# Side-chain changes in a nanobody against an actinomycete carrier domain

This site on a carrier domain-containing protein from Actinomycetes posed a mixed chemical problem. Its helices displayed an arginine and glutamates close together, among leucines and alanines, beside a largely nonpolar loop at the end of the chain. A binder covering it had to accommodate both signs of charge as well as exposed hydrocarbon.

Target sequence: MAAQELITLQDIVRALRAAAGAGDGADLDGDVADVTFGELGYDSIAVLETIGALEREYGFSLGDEAVQEAQTPGQLLRLVAEATGSVAGLAA

Starting nanobody (VHH) sequence: QVQLQESGGGLVQPGGSLRLSCAASGFTFSDYMMSWVRQAPGEGREWVSSISDSGGRTYYADSVKGRFTIARDNVKNTLYLLMDSLKSDDTAVYYCARLDFEGGSYYYAYWGQGTQVTVSS

Structure prediction before any mutation:
């Protein structure tokens, strides 16, 4: 990517809200990086939809094994950072 | 105490190959995903490739896909970039960098000094 678009934890949370289903009463406004998707009230289908939405929006693809490893929003962000090079501080 | 040191750069002809190395010390190398980032003269830094902590996932910028291969050796604490089919556009200083997480985003916390790759036309 010639110009890096920064993808943050907030972008993960936004995608989770957009893919909301049953059990989305969890507090997504707090520090959710280490809270499992199940504890947040999201089933595996909702998580897959969230990932798919991010993949379409930002133009990347995660492998199936990587998707299965992400149990928290923070872990998902790690996989996204690996796949896209979307990180802060490139200018330094 | 964290140290990253790149080597293996040089002058090559178009179509040539180079292998870059990055020796890591001062941290548990196998716990961190790593990237190669390059900077061409007069330009900003450009992400080239990333590799997961175990080495099981690798990713490439479109500009290098199919020509470059990232690898790591977690026993020797070394990151590699194999560059084939080099073009003049690949001329740059190449840095290895460690990704850290803070404040809701990933960033490159530590960088090497860089190694110069020059592809002469």
């Amino acid at each position: 990517m010639a110009a890096q678009e920064l993808i943050t934890l907030q972008d993960i949370v936004r995608a989770l809200r957009a893919a909301a289903g049953a059990g989305d009463g969890a507090d997504l406004d707090g520090d959710v990086a280490d809270v499992t998707f199940g504890e947040l009230g999201y089933d595996s289908i909702a998580v897959l939809e969230t990932i798919g939405a991010l993949e379409r929006e930002y133009g990347f693809s995660l492998g199936d094994e990587a998707v299965q490893e992400a149990q928290t929003p923070g872990q998902l962000l790690r996989l996204v950072a690996e796949a896209t090079g979307s990180v802060a501080g490139l200018a330094a | 105490q964290v140290q990253l040191q790149e080597s293996g750069g040089g002058l090559v002809q178009p179509g040539g190959s180079l292998r870059l190395s990055c020796a890591a010390s001062g941290f548990t190398f196998s716990d961190y995903m790593m990237s190669w980032v390059r900077q061409a003269p007069g330009e900003g830094r450009e992400w080239v490739s990333s590799i997961s902590d175990s080495g099981g996932r690798t990713y490439y910028a479109d500009s290098v896909k199919g020509r470059f291969t990232i690898a790591r050796d977690n026993v020797k604490n070394t990151l590699y970039l194999l560059m084939d089919s080099l073009k003049s556009d690949d001329t740059a200083v190449y840095y290895c960098a460690r990704l850290d997480f803070e404040g809701g985003s990933y960033y490159y916390a530590y960088w090497g000094q860089g190694t110069q790759v020059t592809v002469s036309s």

Nothing was measured in a lab: both the structures and the effect of each change were computed predictions. Each variant was compared with its parent, the best design up to that point. Residues are numbered sequentially along each chain, not by an antibody scheme.

## Arg57→Tyr

Predicted affinity fell when the binder's Arg57, in CDR2, became tyrosine. The arginine had formed salt bridges with target Glu69 and Glu82 and rested against Leu79, although it also lay near the like charge of Arg78. The variant could not be placed reliably, but a neutral ring presumably could not replace those charge pairs.

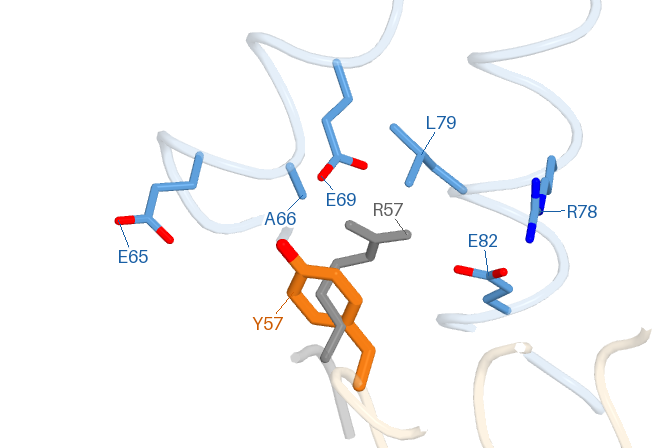
Arg57→Tyr, with the old side chain in gray, the new one in orange, and target residues including Glu69, Arg78, Leu79 and Glu82 in blue. Here and below, any dashes link polar atoms that lie close in one sampled model; only those that persist from model to model count as bonds in the text.

## Ser105→Ala

In CDR3, Ser105→Ala raised predicted affinity, and this variant became the parent. Serine had only grazed target Leu6, Thr8, Leu77 and Ala88, and alanine just brushed Thr8 and Leu77. These contacts explained little, though removing a hydroxyl may have made this fairly nonpolar spot easier to bury.

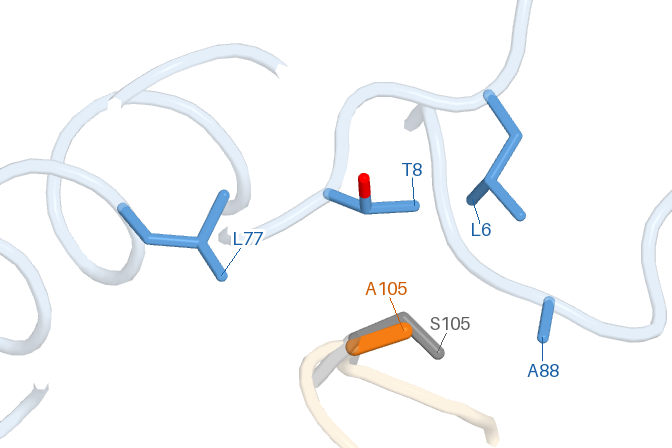
Ser105→Ala beside target Leu6, Thr8, Leu77 and Ala88.

## Met33→His

With Met33→His in CDR1, predicted affinity dropped. Methionine had lain against target Arg78 and Glu82, whereas histidine yielded no dependable binding geometry. Its rigid ring may have fitted poorly against these two long, charged side chains.

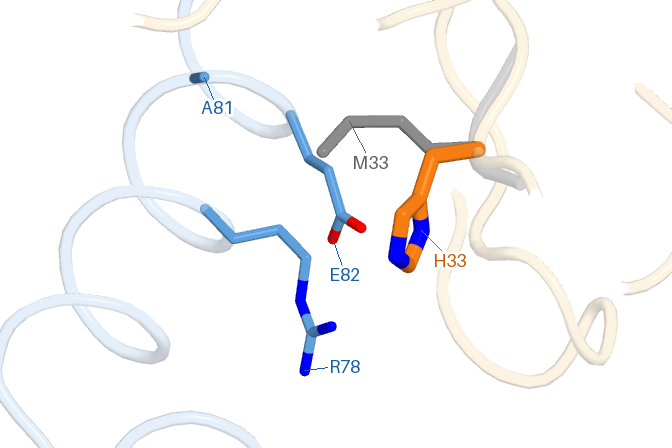
Met33→His near target Arg78, Ala81 and Glu82.

## Tyr108→Met

The CDR3 change Tyr108→Met left predicted affinity about level, so the parent stayed. Both side chains leaned on Val87 and Leu90 in the target's terminal loop. A flexible nonpolar chain apparently served as well there as an aromatic ring.

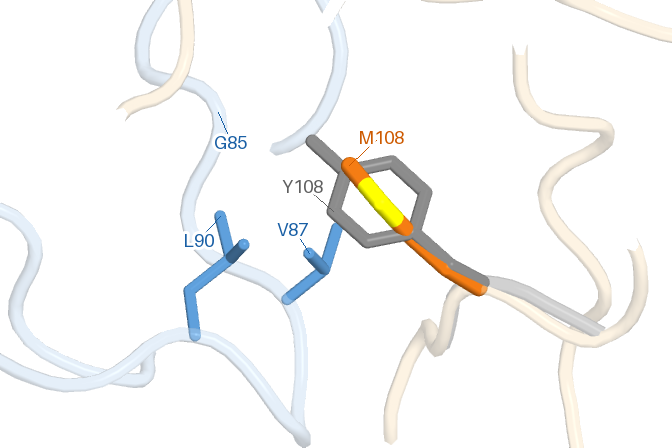
Tyr108→Met with target Gly85, Val87 and Leu90.

## Arg57→His

Arg57→His lowered predicted affinity sharply. The parent's arginine bridged target Glu69 and Glu82 and touched Leu79, while the variant's placement was uncertain. Histidine is shorter and mostly uncharged at neutral pH. Together with the tyrosine result, this suggested that the acidic pair favored a long, positive side chain.

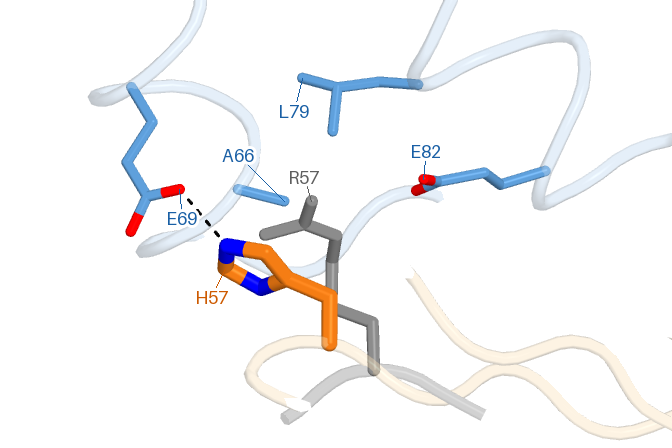
Arg57→His facing target Ala66, Glu69, Leu79 and Glu82.

## Ala105→Asp

Predicted affinity fell steeply with Ala105→Asp. Alanine had made only glancing contact with target Thr8 and Leu77, and no trustworthy arrangement emerged for aspartate. A carboxylate is costly to strip of water without a compensating partner, which may be why such a lightly engaged position was so sensitive.

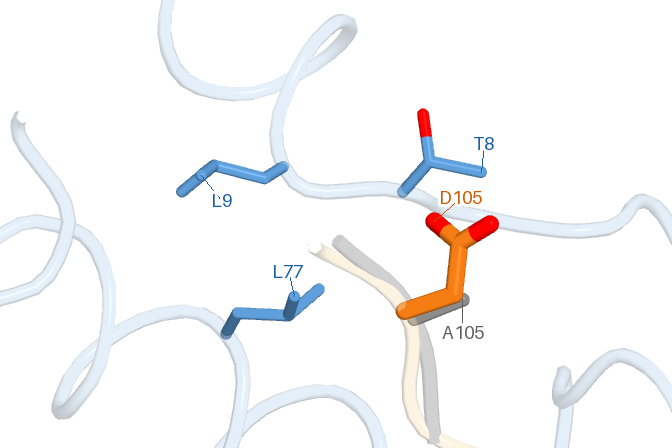
Ala105→Asp next to target Thr8, Leu9 and Leu77.

## Tyr106→Leu

Changing CDR3's Tyr106 to leucine brought a large fall in predicted affinity. Tyrosine had stretched across target Leu77, Arg78, Ala81 and Val87, with its backbone hydrogen-bonded to that of Ala88. The leucine complex could not be modelled with confidence. Although hydrophobic, a shorter, branched side chain probably could not cover the surface as a flat ring did.

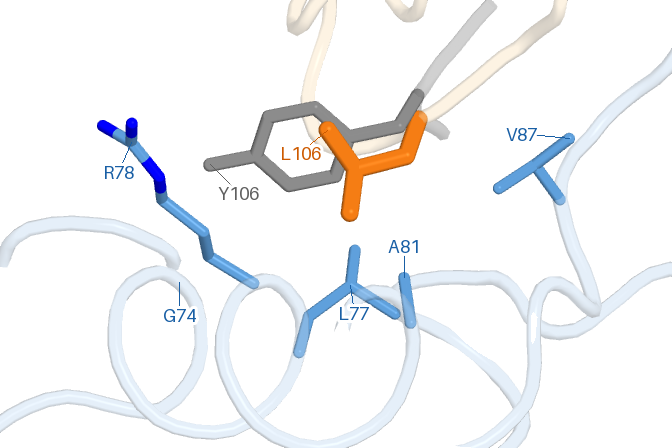
Tyr106→Leu among target Leu77, Arg78, Ala81 and Val87.

## Tyr107→Arg

At the next CDR3 position, Tyr107→Arg increased predicted affinity and was carried forward. Old and new residues both rested on target Ala88, so the contacts did not account for the gain. The target sequence is acidic overall, making longer-range attraction one possibility.

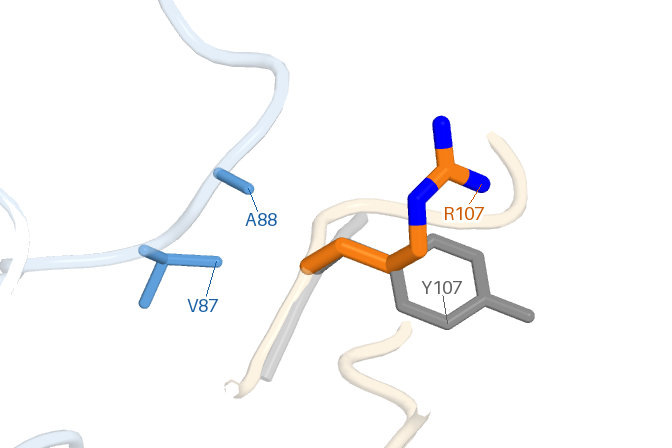
Tyr107→Arg alongside target Val87 and Ala88.

## Asp53→Glu

Predicted affinity declined after Asp53→Glu in CDR2. Both acids formed a salt bridge with target Arg78, but glutamate, longer by one methylene, also brought its charge close to target Glu82. Repulsion was the likely cost: where opposite charges sit side by side, a partner's reach matters along with its sign.

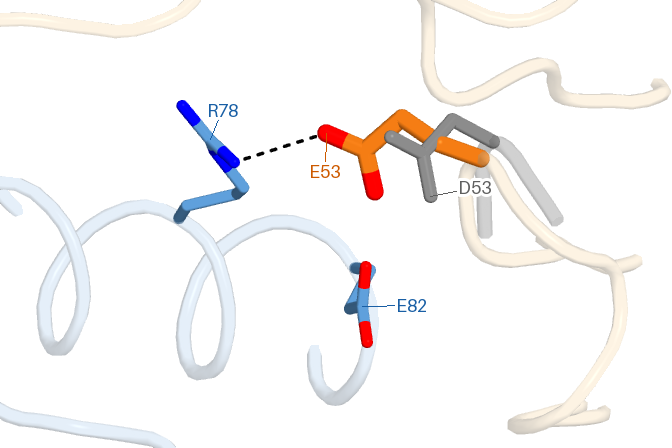
Asp53→Glu with target Arg78 and Glu82.

## Ser52→Lys

Ser52→Lys, also in CDR2, sent predicted affinity far below the parent's. Serine had scarcely reached target Glu82, and the lysine variant had no well-defined binding position. Nearby target glutamates evidently did not guarantee a benefit from positive charge, but the contacts left the cause unresolved.

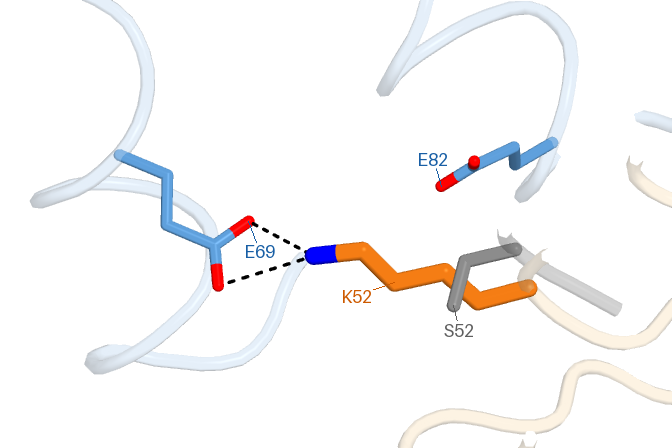
Ser52→Lys near target Glu69 and Glu82.

## Met33→Ser

When Met33 became serine, predicted affinity rose, giving a new parent. Methionine had simply pressed against target Arg78 and Glu82, whereas serine hydrogen-bonded to both and stayed in close contact with Glu82. The binder's Leu99 also gained contact with target Ala81. Since histidine had lowered predicted affinity here, the advantage probably lay in a small, well-placed hydroxyl and not in polarity alone.

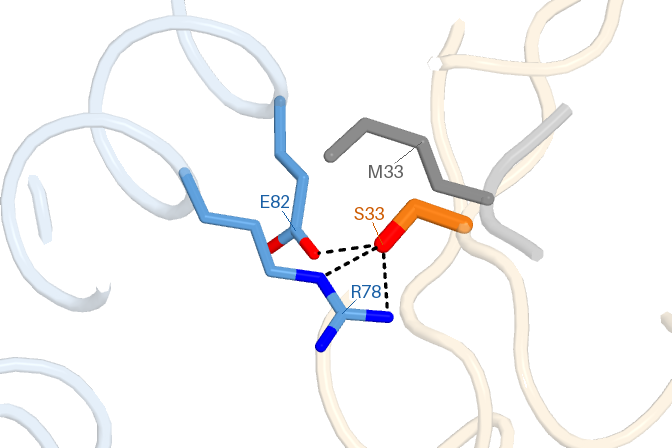
Met33→Ser beside target Arg78 and Glu82.

## Ser52→Arg

Predicted affinity held roughly steady with Ser52→Arg, which was not kept. Where serine had only skimmed target Glu82, arginine formed salt bridges with Glu69 and Glu82, while lying against the like-charged Arg78. The binder's Arg57 lost its Glu82 bridge, its Leu79 contact and its proximity to Arg78, and binder Tyr59 picked up Leu79.

The new arginine thus seemed mostly to redistribute existing interactions. Why it fared so differently from lysine remained unclear, particularly as the two parents differed at position 33.

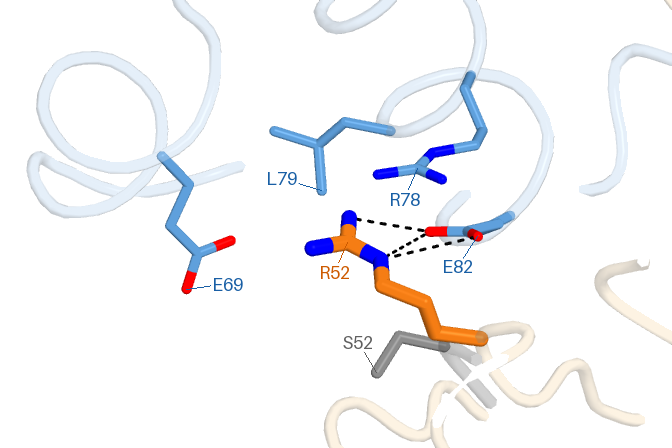
Ser52→Arg amid target Glu69, Arg78, Leu79 and Glu82.

## Leu99→Arg

The CDR3 change Leu99→Arg caused a steep drop in predicted affinity. Leucine had nestled against target Ala81 and Glu82. Arginine still touched Ala81 and hydrogen-bonded to the backbone of Ala81 and Ser86, but binder Phe101 lost contact with target Ala33, and binder Tyr108 lost its backbone bond to Ala88. Those losses, perhaps with the cost of burying a charge, appeared to outweigh both the new bonds and the separation of binder Arg57 from target Arg78.

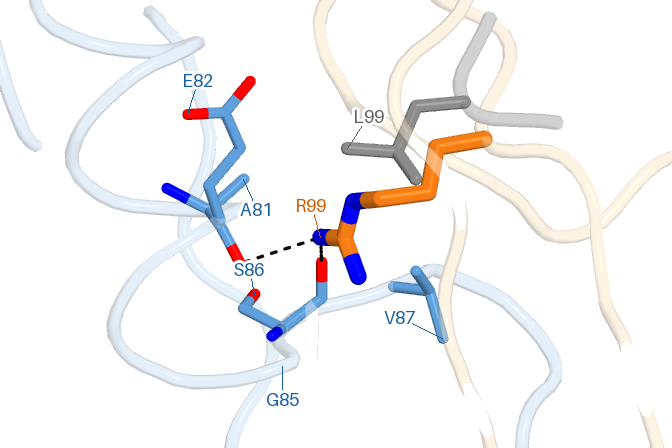
Leu99→Arg with target Ala81, Glu82, Ser86 and Val87.

## Tyr108→Val

Tyr108→Val made little difference to predicted affinity, and tyrosine was retained. Valine preserved the backbone hydrogen bond to target Ala88 but gave up the contacts with Val87 and Leu90. Other binder residues may have compensated: Leu99 traded target Ala81 for Val87, and Trp111 met Leu90.

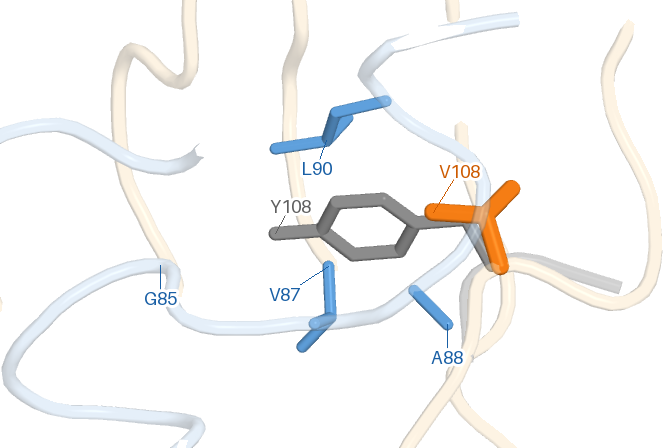
Tyr108→Val by target Val87, Ala88 and Leu90.

## Tyr108→Asn

With asparagine in place of Tyr108, predicted affinity went down. Contact with target Val87 and the backbone bond to Ala88 survived, but Leu90 lost touch with both this position and binder Val37. Binder Leu99 gained target Val87, while Trp111 reached Gly89. Target Leu90 had kept a nonpolar partner in the methionine and valine variants, so its reduced cover was a plausible cause.

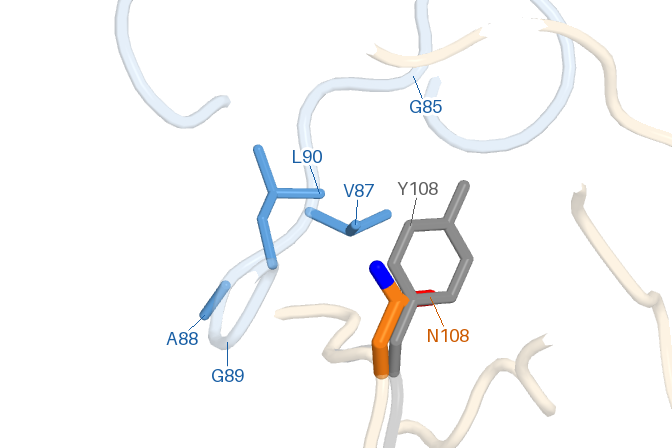
Tyr108→Asn near target Val87, Ala88, Gly89 and Leu90.

## Tyr106→Phe

Predicted affinity was essentially unchanged by Tyr106→Phe, and the parent stood. Phenylalanine kept the contacts with target Leu77, Arg78 and Ala81 and the backbone bond to Ala88, losing only Val87. Set beside the leucine variant, this implied that the ring mattered much more than its hydroxyl.

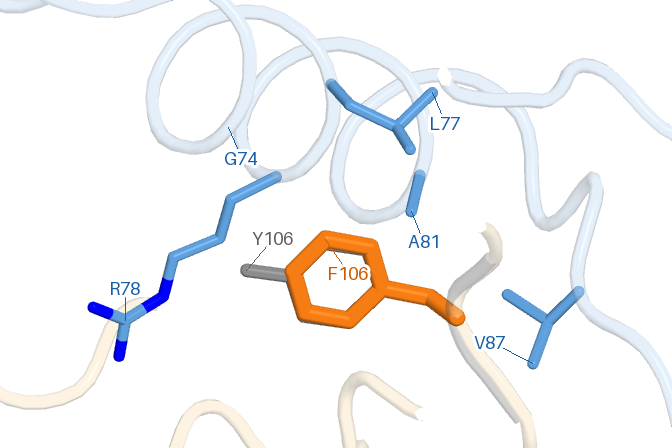
Tyr106→Phe with target Leu77, Arg78, Ala81 and Val87.

## Phe101→Met

Phe101→Met in CDR3 reduced predicted affinity. Phenylalanine had spanned target Ala33 and Leu77, but methionine reached only Leu77, and binder Ala105 lost its contact with target Thr8. The broad, rigid ring may have both covered more surface and helped position the loop.

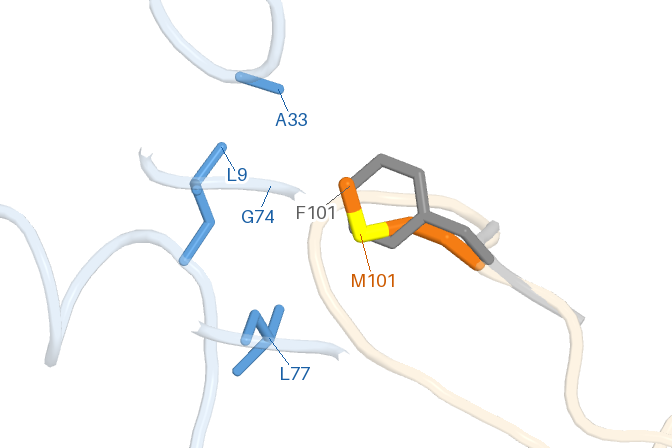
Phe101→Met among target Leu9, Ala33, Gly74 and Leu77.

## The resulting design

The best design combined Met33→Ser, Ser105→Ala and Tyr107→Arg. Its predicted affinity was far above that of the starting nanobody, and its interface was modelled with moderate confidence.

Final sequence: QVQLQESGGGLVQPGGSLRLSCAASGFTFSDYSMSWVRQAPGEGREWVSSISDSGGRTYYADSVKGRFTIARDNVKNTLYLLMDSLKSDDTAVYYCARLDFEGGAYRYAYWGQGTQVTVSS

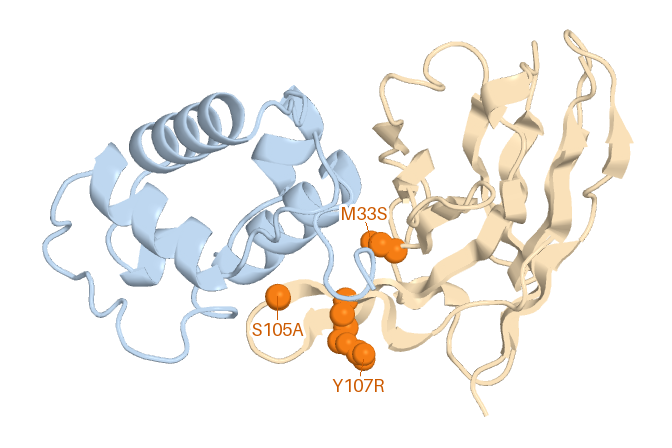
The whole final complex, with the target in pale blue, the binder in pale orange, and the side chains changed by Met33→Ser, Ser105→Ala and Tyr107→Arg as orange spheres.

## What this target wanted from a binder

Around the target's Glu69, Arg78 and Glu82, the predictions favored polar partners of the proper length. On the binder, these were a long, positive Arg57 for both glutamates, a short, acidic Asp53 for Arg78, and a small Ser33 hydrogen-bonding to Arg78 and Glu82. Serine sufficed at position 52.

Along the target's nonpolar surface, they favored leucine at binder position 99, aromatic rings at 101 and 106, and alanine at 105. Position 108 accepted tyrosine, methionine or valine, apparently provided that target Leu90 stayed covered. Arginine was preferred to tyrosine at 107, for reasons the contacts did not reveal. The binder's Trp47 and Tyr59 added contacts around target Ala83, and backbone hydrogen bonds tied CDR3 to target Leu9 and Ala88, though no variant isolated these contributions.

The predictions argued most strongly against histidine at binder position 57, leucine at 106, and charge introduced as Lys52, Arg99 or Asp105. They also disfavored His33, Glu53, Tyr57, Met101 and Asn108. New hydrogen bonds and salt bridges brought no predicted gain when they came at the expense of those made by neighboring residues.